# An antibody Fv against a bacterial carboxymuconolactone decarboxylase-like domain-containing protein

Target sequence: MQRFTEAVEAQGLERSLVELVKIRASQVNGCAYCIDMHVLDAEAYGESHQRMHALAAWRETPFFTARERAALAYAEAATRLDHDEIDATLAVAQDHFTEDELVRLAWVVAMINTWNRVAISARATPGHHTPRARS

Starting Fv, numbered sequentially along each chain: VH: EVQLQQSGVELVRAGSSVKMSCKASGYNFTKRFMNWVKQRPGQGLEWIGYNDLKKDKVTYNEKFKGKTTLTVDKSSNTAYMQLRSLTSEDSAVYFCARGPKTLRFDIFLYWGQGTTLTVSS VL: DIQMTQIPSSLSASLGDRVSISCRASQDIKKHLNWYQQKPDGTIKLLIYFAKFLFSGVPSRFSGSGSGTDYSLTISNLEQEDIATYFCQQSRSKPLTFGGGTKLEIK

A model of the two together, with the target as the first chain:
């Protein structure tokens, strides 16, 4: 169910951005299962190893666009559920995303956080994910 | 590519008034706040006020009430600031600066290049 | 009104240095603090919003920190293009107020 919903909602945002957001939220929560899955998915969509390896320190790099940086800032704030940082990062993100895109981004972050919690609680073992072929 | 293009240098006589412009592009003009900022040499930056283009309301810094009038022309995406009863203390560089959609975070995200006003006796 | 005090008013440093600029508010501004750079040609750009968030296009050698009344802007690995005047601005309450500025020069 949630996998179908995530796929539908991700069609309103570029797939590269969605996977970067999912990886970063999973890093913040320490979810190895979700990091493994979404790194493999991002690679299958053509994401570079340089950008994926730098993602944990994205602020320190010039590798991400203004739109990507706005999404990553929001994703970290929303994952930590820091209300003031959520509001501040959304205030800036409004120049990089339409209202509809911001709703979809919020759903992407909420859904990956849900999967992080399920996978961590279930003690899910990484290393078994096979990404679908790129379209 | 948000751009704020301000009108050119103004040289005006004391006692008169002046109206300067700030033309916006690259975003929806009616959904943001347009701020104005004064910079005198050695005085730093002073916030003058903003126009809330969504509600068609203006908020002024108390120091500038009566001195300034902030208006907009939505059809040309242009904000205006008029200064009246000019004195030498009004000689400064004036900036327009655009904030986000919300008043909770008054961040000047993008700035115009500034308009230099010189008031002569 | 919330007064913003910047220290120092001017700063001279060498290329590659790490420098910090202090900004103090007269009351708690709860991280509602922004940093701006004014180049010698007079143009102004946002650097940091909400105390610590880098705005788009700002090099990572800039960082912001602080809470309460005390905030700082740090520039690591100083470059020639960092010659500018730096201003903090509080957005906690109106009227919005700025620090007096810090002029940065290269030795």
């Amino acid at each position: 169910m949630q996998r179908f919903t995530e796929a539908v909602e991700a069609q309103g945002l570029e797939r590269s951005l969605v996977e970067l957001v999912k990886i970063r939220a999973s890093q913040v929560n320490g979810c190895a299962y979700c990091i493994d899955m979404h790194v493999l998915d991002a690679e299958a969509y053509g994401e570079s190893h340089q950008r994926m390896h730098a993602l944990a320190a994205w602020r320190e790099t010039p590798f991400f666009t203004a739109r990507e940086r706005a999404a990553l800032a929001y994703a970290e704030a929303a994952t930590r559920l820091d209300h003031d940082e959520i509001d501040a990062t959304l205030a800036v993100a409004q120049d990089h995303f339409t209202e509809d895109e911001l709703v979809r981004l919020a759903w992407v972050v909420a859904m990956i956080n849900t999967w992080n919690r399920v996978a961590i609680s279930a003690r899910a073992t990484p290393g078994h994910h096979t990404p679908r072929a790129r379209s | 590519e948000v751009q704020l293009q301000q009108s050119g240098v103004e040289l005006v006589r004391a006692g008169s008034s002046v109206k300067m412009s700030c033309k916006a592009s690259g975003y929806n003009f009616t959904k943001r706040f347009m701020n104005w900022v004064k910079q005198r040499p050695g005085q730093g930056l002073e916030w003058i006020g903003y126009n809330d283009l969504k509600k068609d309301k203006v908020t002024y810094n108390e120091k500038f009430k009566g001195k300034t009038t902030l208006t907009v022309d939505k059809s040309s995406n242009t904000a205006y600031m008029q200064l009246r009863s000019l004195t030498s203390e009004d000689s400064a560089v004036y900036f327009c600066a655009r904030g986000p959609k919300t008043l909770r975070f008054d961040i000047f995200l993008y700035w115009g290049q500034g308009t230099t006003l010189t008031v002569s006796s | 009104d919330i007064q913003m005090t910047q220290i120092p008013s001017s700063l001279s440093a060498s290329l590659g240095d790490r420098v910090s600029i202090s900004c103090r508010a007269s009351q708690d501004i709860k991280k509602h603090l922004n940093w701006y750079q004014q180049k010698p040609d007079g143009t102004i750009k946002l650097l940091i919003y909400f105390a610590k968030f880098l705005f788009s296009g700002v090099p990572s050698r800039f960082s912001g920190s602080g809470s309460g009344t005390d905030y700082s802007l740090t520039i690591s690995n100083l470059e020639q293009e960092d010659i500018a005047t730096y201003f903090c601005q509080q957005s906690r309450s109106k009227p919005l107020t700025f620090g007096g500025g810090t002029k940065l020069e290269i030795k």

Every structure and binding effect described here is a computer prediction, not a measurement.

## CDR-L2 and CDR-H3 at the target helix

Round 1 applies VL Y49M and VL F55W to the starting design, our first incumbent. Both original rings rest against target Val92. Should these swaps be made, recognition of the target is predicted to deteriorate sharply. The variant has no reliable binding pose. Val92 may need closely fitted rings around it, although either swap could be responsible.

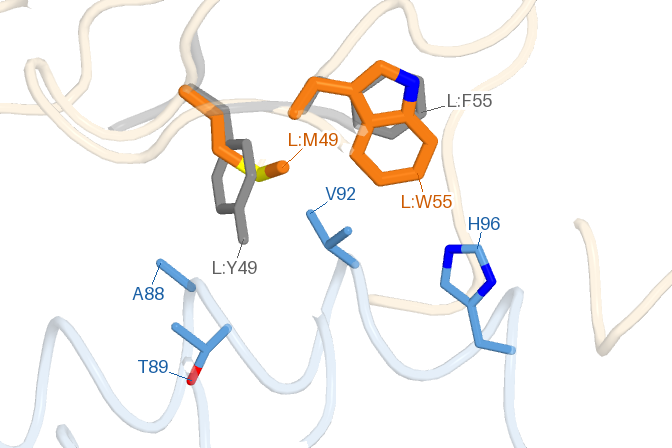
VL Y49M and F55W, overlaid on the earlier pose near target Ala88, Thr89, Val92 and His96, with old side chains gray, new ones orange and target residues blue. Dashes in these pictures mark polar contacts in a single prediction; the text goes by what most predictions agree on, which may be fewer bonds.

Round 2 combines VH F105W with VL K52N. Phe105 covers target Asp87, Ala88 and Ala91, while Lys52 forms a salt bridge with target Glu85. If tested, the pair should come out far behind the incumbent. The model cannot place this variant with confidence. Tryptophan may be too bulky for the site, and asparagine gives up a charge pairing.

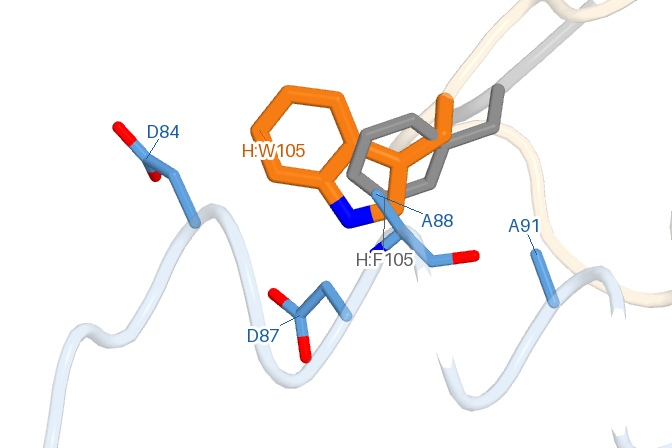
VH F105W beside target Asp84, Asp87, Ala88 and Ala91.

Round 3 makes VH R98T and VL F50N. Arg98 pairs with target Asp95, and Phe50 lies across target Asp84, Glu85 and Ala88. After these swaps, the binder likely binds much more loosely. No dependable pose emerges, plausibly because two short polar side chains replace neither a long cation nor a broad ring.

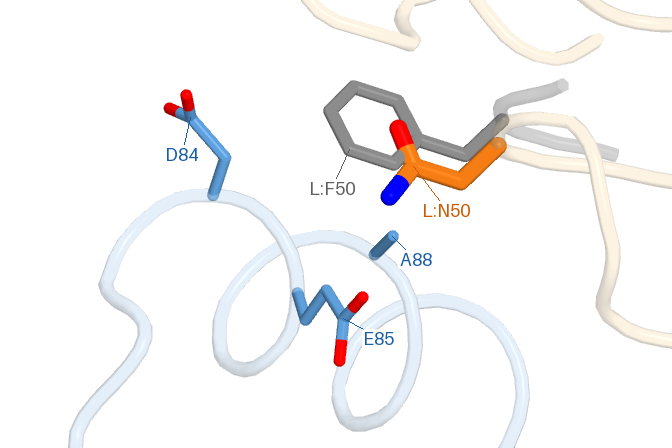
VL F50N with target Asp84, Glu85 and Ala88.

Round 4 tries VL F50I at the same site, alongside VH Y110F, whose tyrosine only grazes target Asp95. All told, this variant is predicted to bind much more weakly, and its placement is uncertain. Both replacements of Phe50 fare badly, one polar and one hydrophobic, suggesting that its flat shape matters, though each has a partner swap.

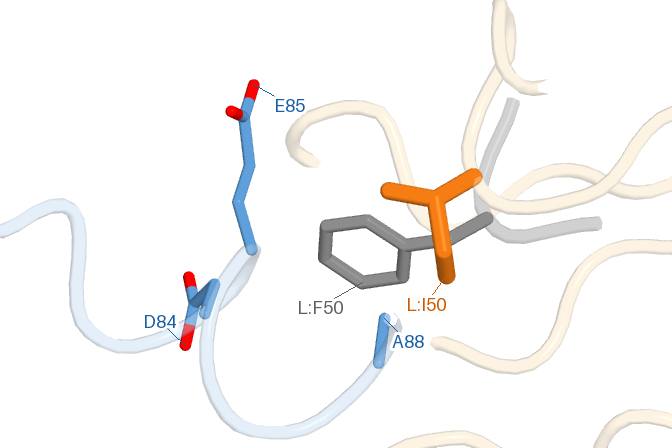
VL F50I with target Asp84, Glu85 and Ala88.

Round 5 introduces VH P100R and VH I107L. Pro100 sits against target Ala91, and Ile107 brushes target Val92. Against the incumbent, the computed verdict is far worse, with no trustworthy pose. Proline restricts the backbone and takes little room, so arginine might both loosen CDR-H3 and crowd the alanine.

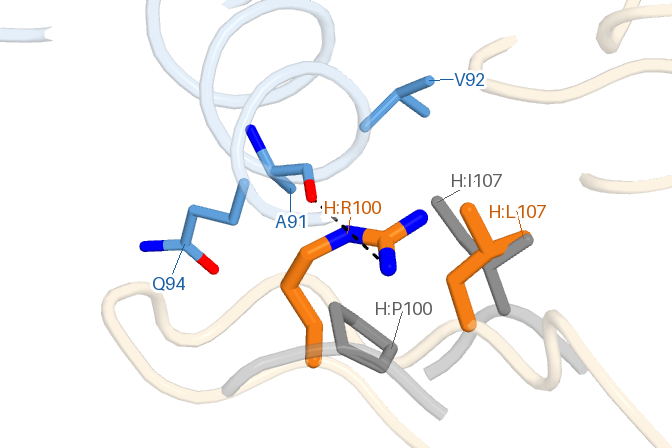
VH P100R and I107L near target Ala91, Val92 and Gln94.

## From Asp95 to Asp84

In round 6, it is VH R32K with VL F55W that is evaluated. Arg32 forms a hydrogen bond to the backbone of target Gln94 and a salt bridge with Asp95, while Phe55 contacts Val92. The result is a predicted looser binder than the incumbent.

Lys32 keeps the salt bridge but loses the backbone bond, a possible cause of the decline. Trp55 still contacts Val92, which hints that Y49M was the more disruptive swap in round 1.

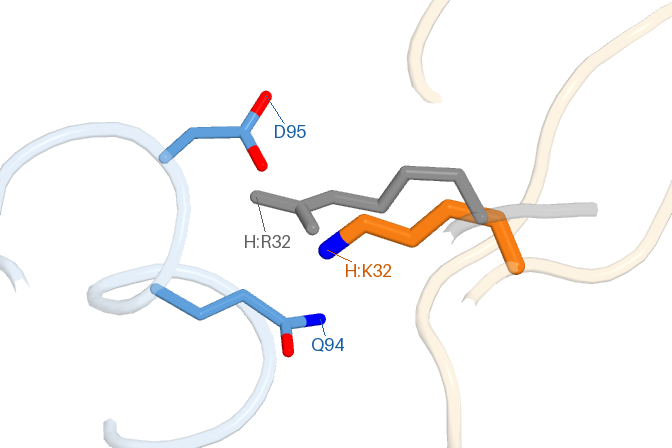
VH R32K beside target Gln94 and Asp95.

Round 7 pairs VH F105L with VL F55Y, changing the rings on target Asp87, Ala88 and Ala91 and on target Val92, respectively. Should both swaps be made, recognition is expected to deteriorate. The new residues keep the same partners, and VL Tyr49 gains contact with Ala88, but VH Arg104 loses its salt bridge to target Asp84. The contacts offer no clear explanation, though leucine may cover the alanines less fully.

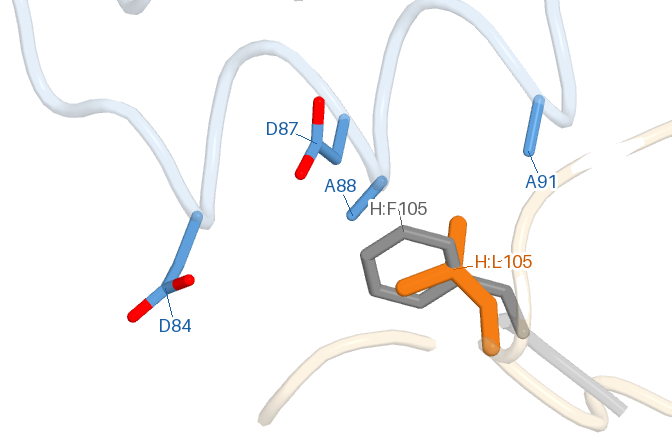
VH F105L among target Asp84, Asp87, Ala88 and Ala91.

Round 8 makes VL H32K and VL F53L. His32 has no lasting target contact, whereas Phe53 lies against target Ala73, Glu85 and Thr89. If tested, this variant should come out ahead, and it becomes the incumbent.

Lys32 now lies against target Asp84 and forms a salt bridge with it, while Leu53 only skims Arg59, Glu85 and Thr89. VL Tyr49 gains contact with Ala88, but VH Arg104 loses Asp84 and VL Ser60 loses its bond to the target Glu60 backbone. A well-placed cation at Asp84 could explain the gain, although the swaps are not tested separately.

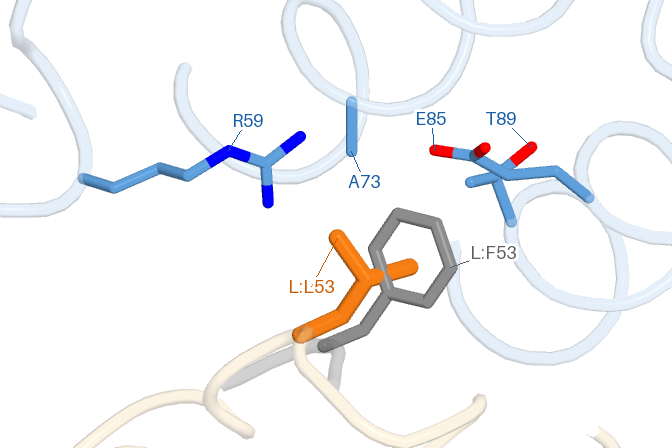
VL F53L near target Arg59, Ala73, Glu85 and Thr89.

Round 9 combines VH R32M with VH L109R. Arg32 holds target Gln94 and Asp95, while Leu109 lightly touches target Ala91, Val92 and Asp95. After these swaps, binding is likely much looser. Met32 makes no lasting contact, whereas Arg109 bonds to the Ala91 backbone and pairs with Asp95. Supplying a salt bridge from another position apparently cannot make up for what is lost.

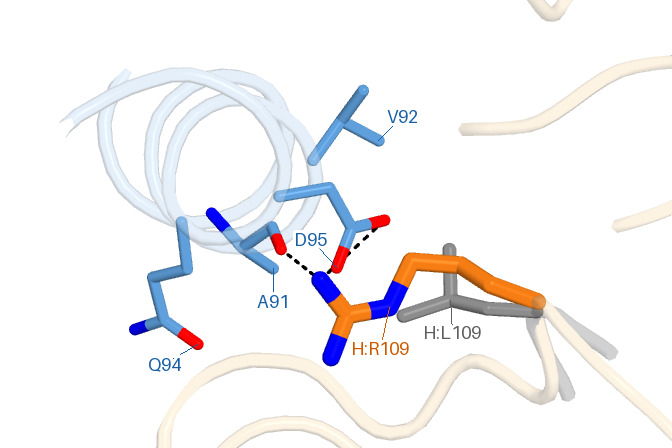
VH L109R with target Ala91, Val92, Gln94 and Asp95.

Round 10 introduces VL K30R and VL K52Y. In the incumbent, Lys30 pairs with target Asp84, and Lys52 sits near the like charge of target Arg59. All told, the variant is predicted to bind more strongly, and both swaps carry forward.

Arg30 preserves the salt bridge. Tyr52 lies against Arg59 and Glu85 and hydrogen-bonds to the latter, while VL Leu53 settles onto target Ala73. A neutral ring with a hydroxyl probably suits this mixture of charges, since it can engage the acid without repelling the arginine.

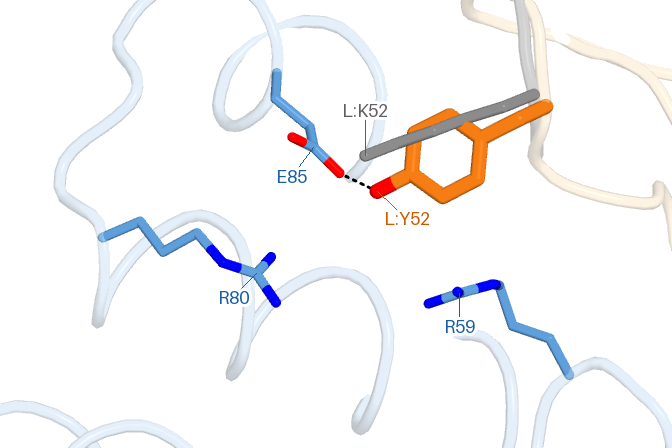
VL K52Y beside target Arg59, Arg80 and Glu85.

Round 11 makes VH R32Y and VH F33I. Arg32 still engages target Gln94 and Asp95, and Phe33 has no persistent target contact. The computed comparison favors the variant, which becomes the incumbent.

Tyr32 hydrogen-bonds to both the Gln94 backbone and Asp95. The gain comes despite VH Lys101 losing its salt bridge to target Glu99 and VL Leu53 leaving Ala73. Set beside the lysine and methionine variants, this suggests that reaching both partners matters more than positive charge. Ile33 makes no steady contact but could contribute by shaping the loop.

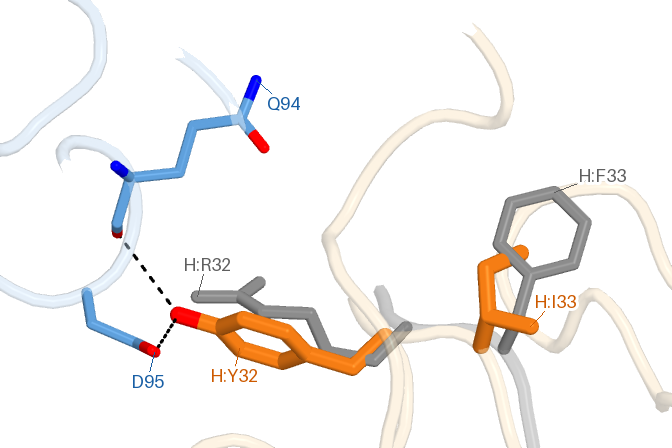
VH R32Y and F33I near target Gln94 and Asp95.

## CDR-H3 and its neighbours

In round 12, it is VH R104I with VL Y52S that is evaluated. Arg104 lies against target Asp87 in a salt bridge, while Tyr52 contacts target Arg59 and now hydrogen-bonds to both Arg80 and Glu85. The result is a predicted looser binder.

Ile104 contacts Asp87, Leu90 and Ala91, and VH Thr102 gains a bond to target Gln94. However, Ser52 falls out of contact and VH Phe105 leaves Asp87. The new contacts seem not to repay the lost salt bridge and tyrosine interactions.

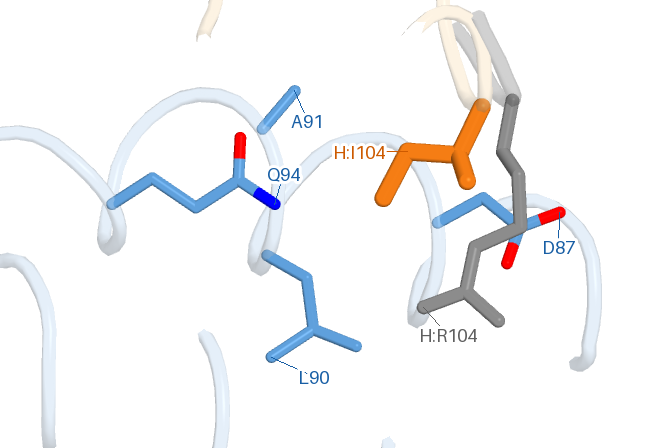
VH R104I with target Asp87, Leu90, Ala91 and Gln94.

Round 13 pairs VH I107T with VL Y49M. Ile107 grazes target Ala91, and Tyr49 covers target Ala88 and Val92. Should these swaps be made, recognition is expected to deteriorate greatly. As in round 1, a variant carrying Met49 has no credible pose, strengthening the suspicion that a flexible chain cannot replace this ring.

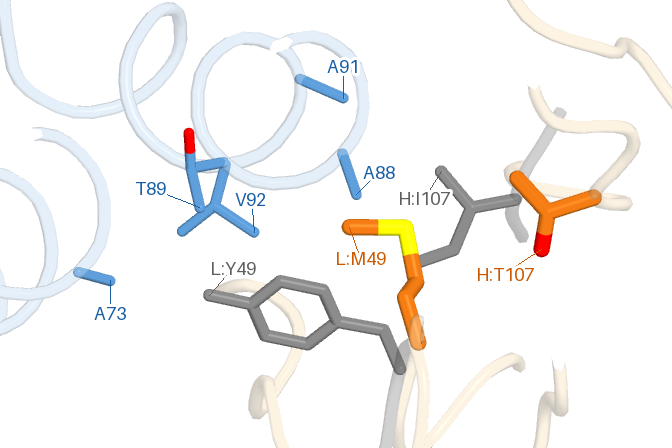
VL Y49M and VH I107T near target Ala73, Ala88, Thr89, Ala91 and Val92.

Round 14 makes VH F105M and VL Y49T, replacing rings that meet at target Ala88 and extend to Ala91 and Val92, respectively. If tested, the pair should come out far behind the incumbent.

Met105 loses steady contact, Thr49 scarcely reaches Ala88 and Val92, and the Fv shifts. VH Lys101 regains target Glu99 and VL Leu53 moves onto Ala88 and Thr89, but VH Tyr32 loses its hydrogen bonds and VH Arg98 loses Asp95. The rings therefore appear to position the polar contacts as well.

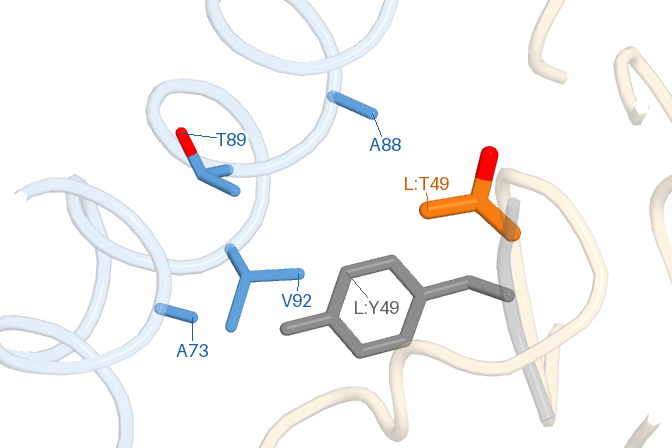
VL Y49T beside target Ala73, Ala88, Thr89 and Val92.

Round 15 combines VH F105L with VL Y52H. Phe105 spans target Asp87, Ala88 and Ala91, while Tyr52 engages target Arg59, Arg80 and Glu85. After these swaps, the binder likely binds far more loosely. Leu105 misses Ala91, and His52 only brushes Arg59 and Glu85, without the hydrogen bonds. Both replacements may simply lack the reach.

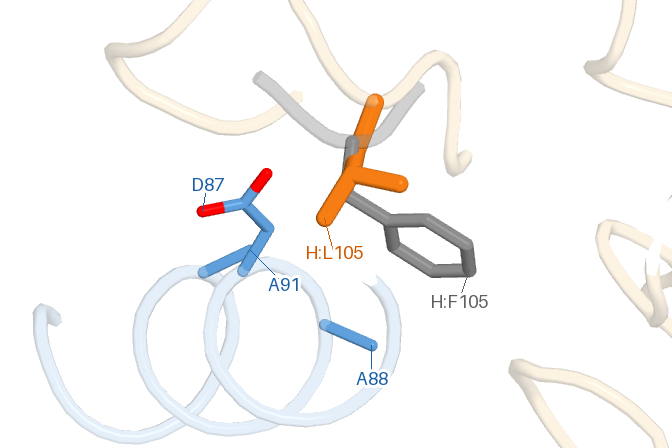
VH F105L with target Asp87, Ala88 and Ala91.

Round 16 introduces VH K54N and VH L109N. Lys54 skims target Glu99, and Leu109 lightly touches target Ala91, Val92 and Asp95. All told, this variant is predicted to bind more weakly.

Asn54 makes no lasting contact. Asn109 bonds to the Ala91 backbone and VL Ser56 to target His96, but VH Tyr32 loses its bond to Asp95. As with Arg109, a new backbone bond brings no net benefit, perhaps because leucine helps support the loop.

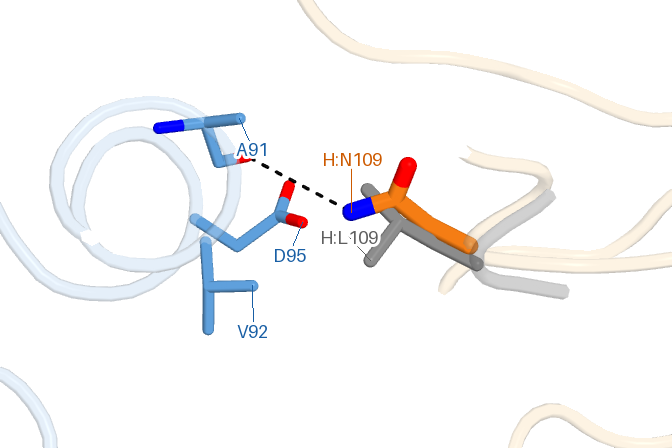
VH L109N near target Ala91, Val92 and Asp95.

## The complete interface

The best design is the round 11 incumbent, carrying VH R32Y and F33I with VL K30R, H32K, K52Y and F53L. It is predicted to bind far better than the starting Fv, and its interface is modelled with confidence.

Final sequence: VH: EVQLQQSGVELVRAGSSVKMSCKASGYNFTKYIMNWVKQRPGQGLEWIGYNDLKKDKVTYNEKFKGKTTLTVDKSSNTAYMQLRSLTSEDSAVYFCARGPKTLRFDIFLYWGQGTTLTVSS VL: DIQMTQIPSSLSASLGDRVSISCRASQDIRKKLNWYQQKPDGTIKLLIYFAYLLFSGVPSRFSGSGSGTDYSLTISNLEQEDIATYFCQQSRSKPLTFGGGTKLEIK

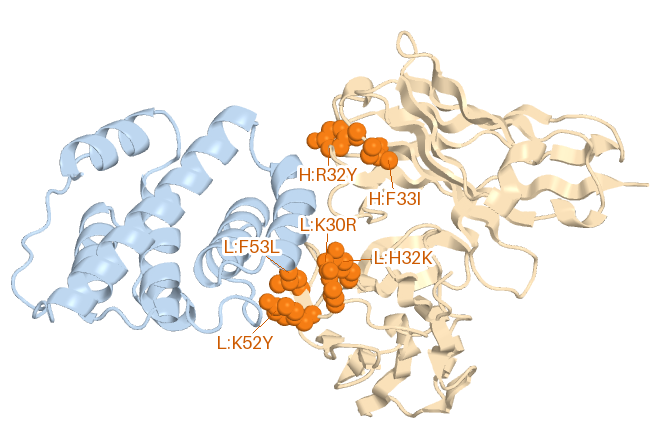
The final complex, with the target pale blue, the binder pale orange and side chains that differ from the start as orange spheres.

## What this target wants

The predictions favor aromatic cover for the helical patch of target Ala88, Ala91 and Val92. VH Phe105, VL Tyr49 and VL Phe50 supply it, with compact VH Pro100 against Ala91 and VL Phe55 best left unchanged.

Around this patch, they favor cations facing the target's acids: VL Arg30 and Lys32 at Asp84, VH Arg104 at Asp87, and VH Arg98 at Asp95. Tyrosine is favored where several polar partners meet, with VH Tyr32 reaching Asp95 and the Gln94 backbone, and VL Tyr52 fitting among Arg59, Arg80 and Glu85.

Because every swap comes with a partner, these preferences remain inferences. The predictions argue against shrinking or enlarging the central rings, placing a cation beside target Arg59, making VH Leu109 polar, or giving up established contacts to gain new ones nearby.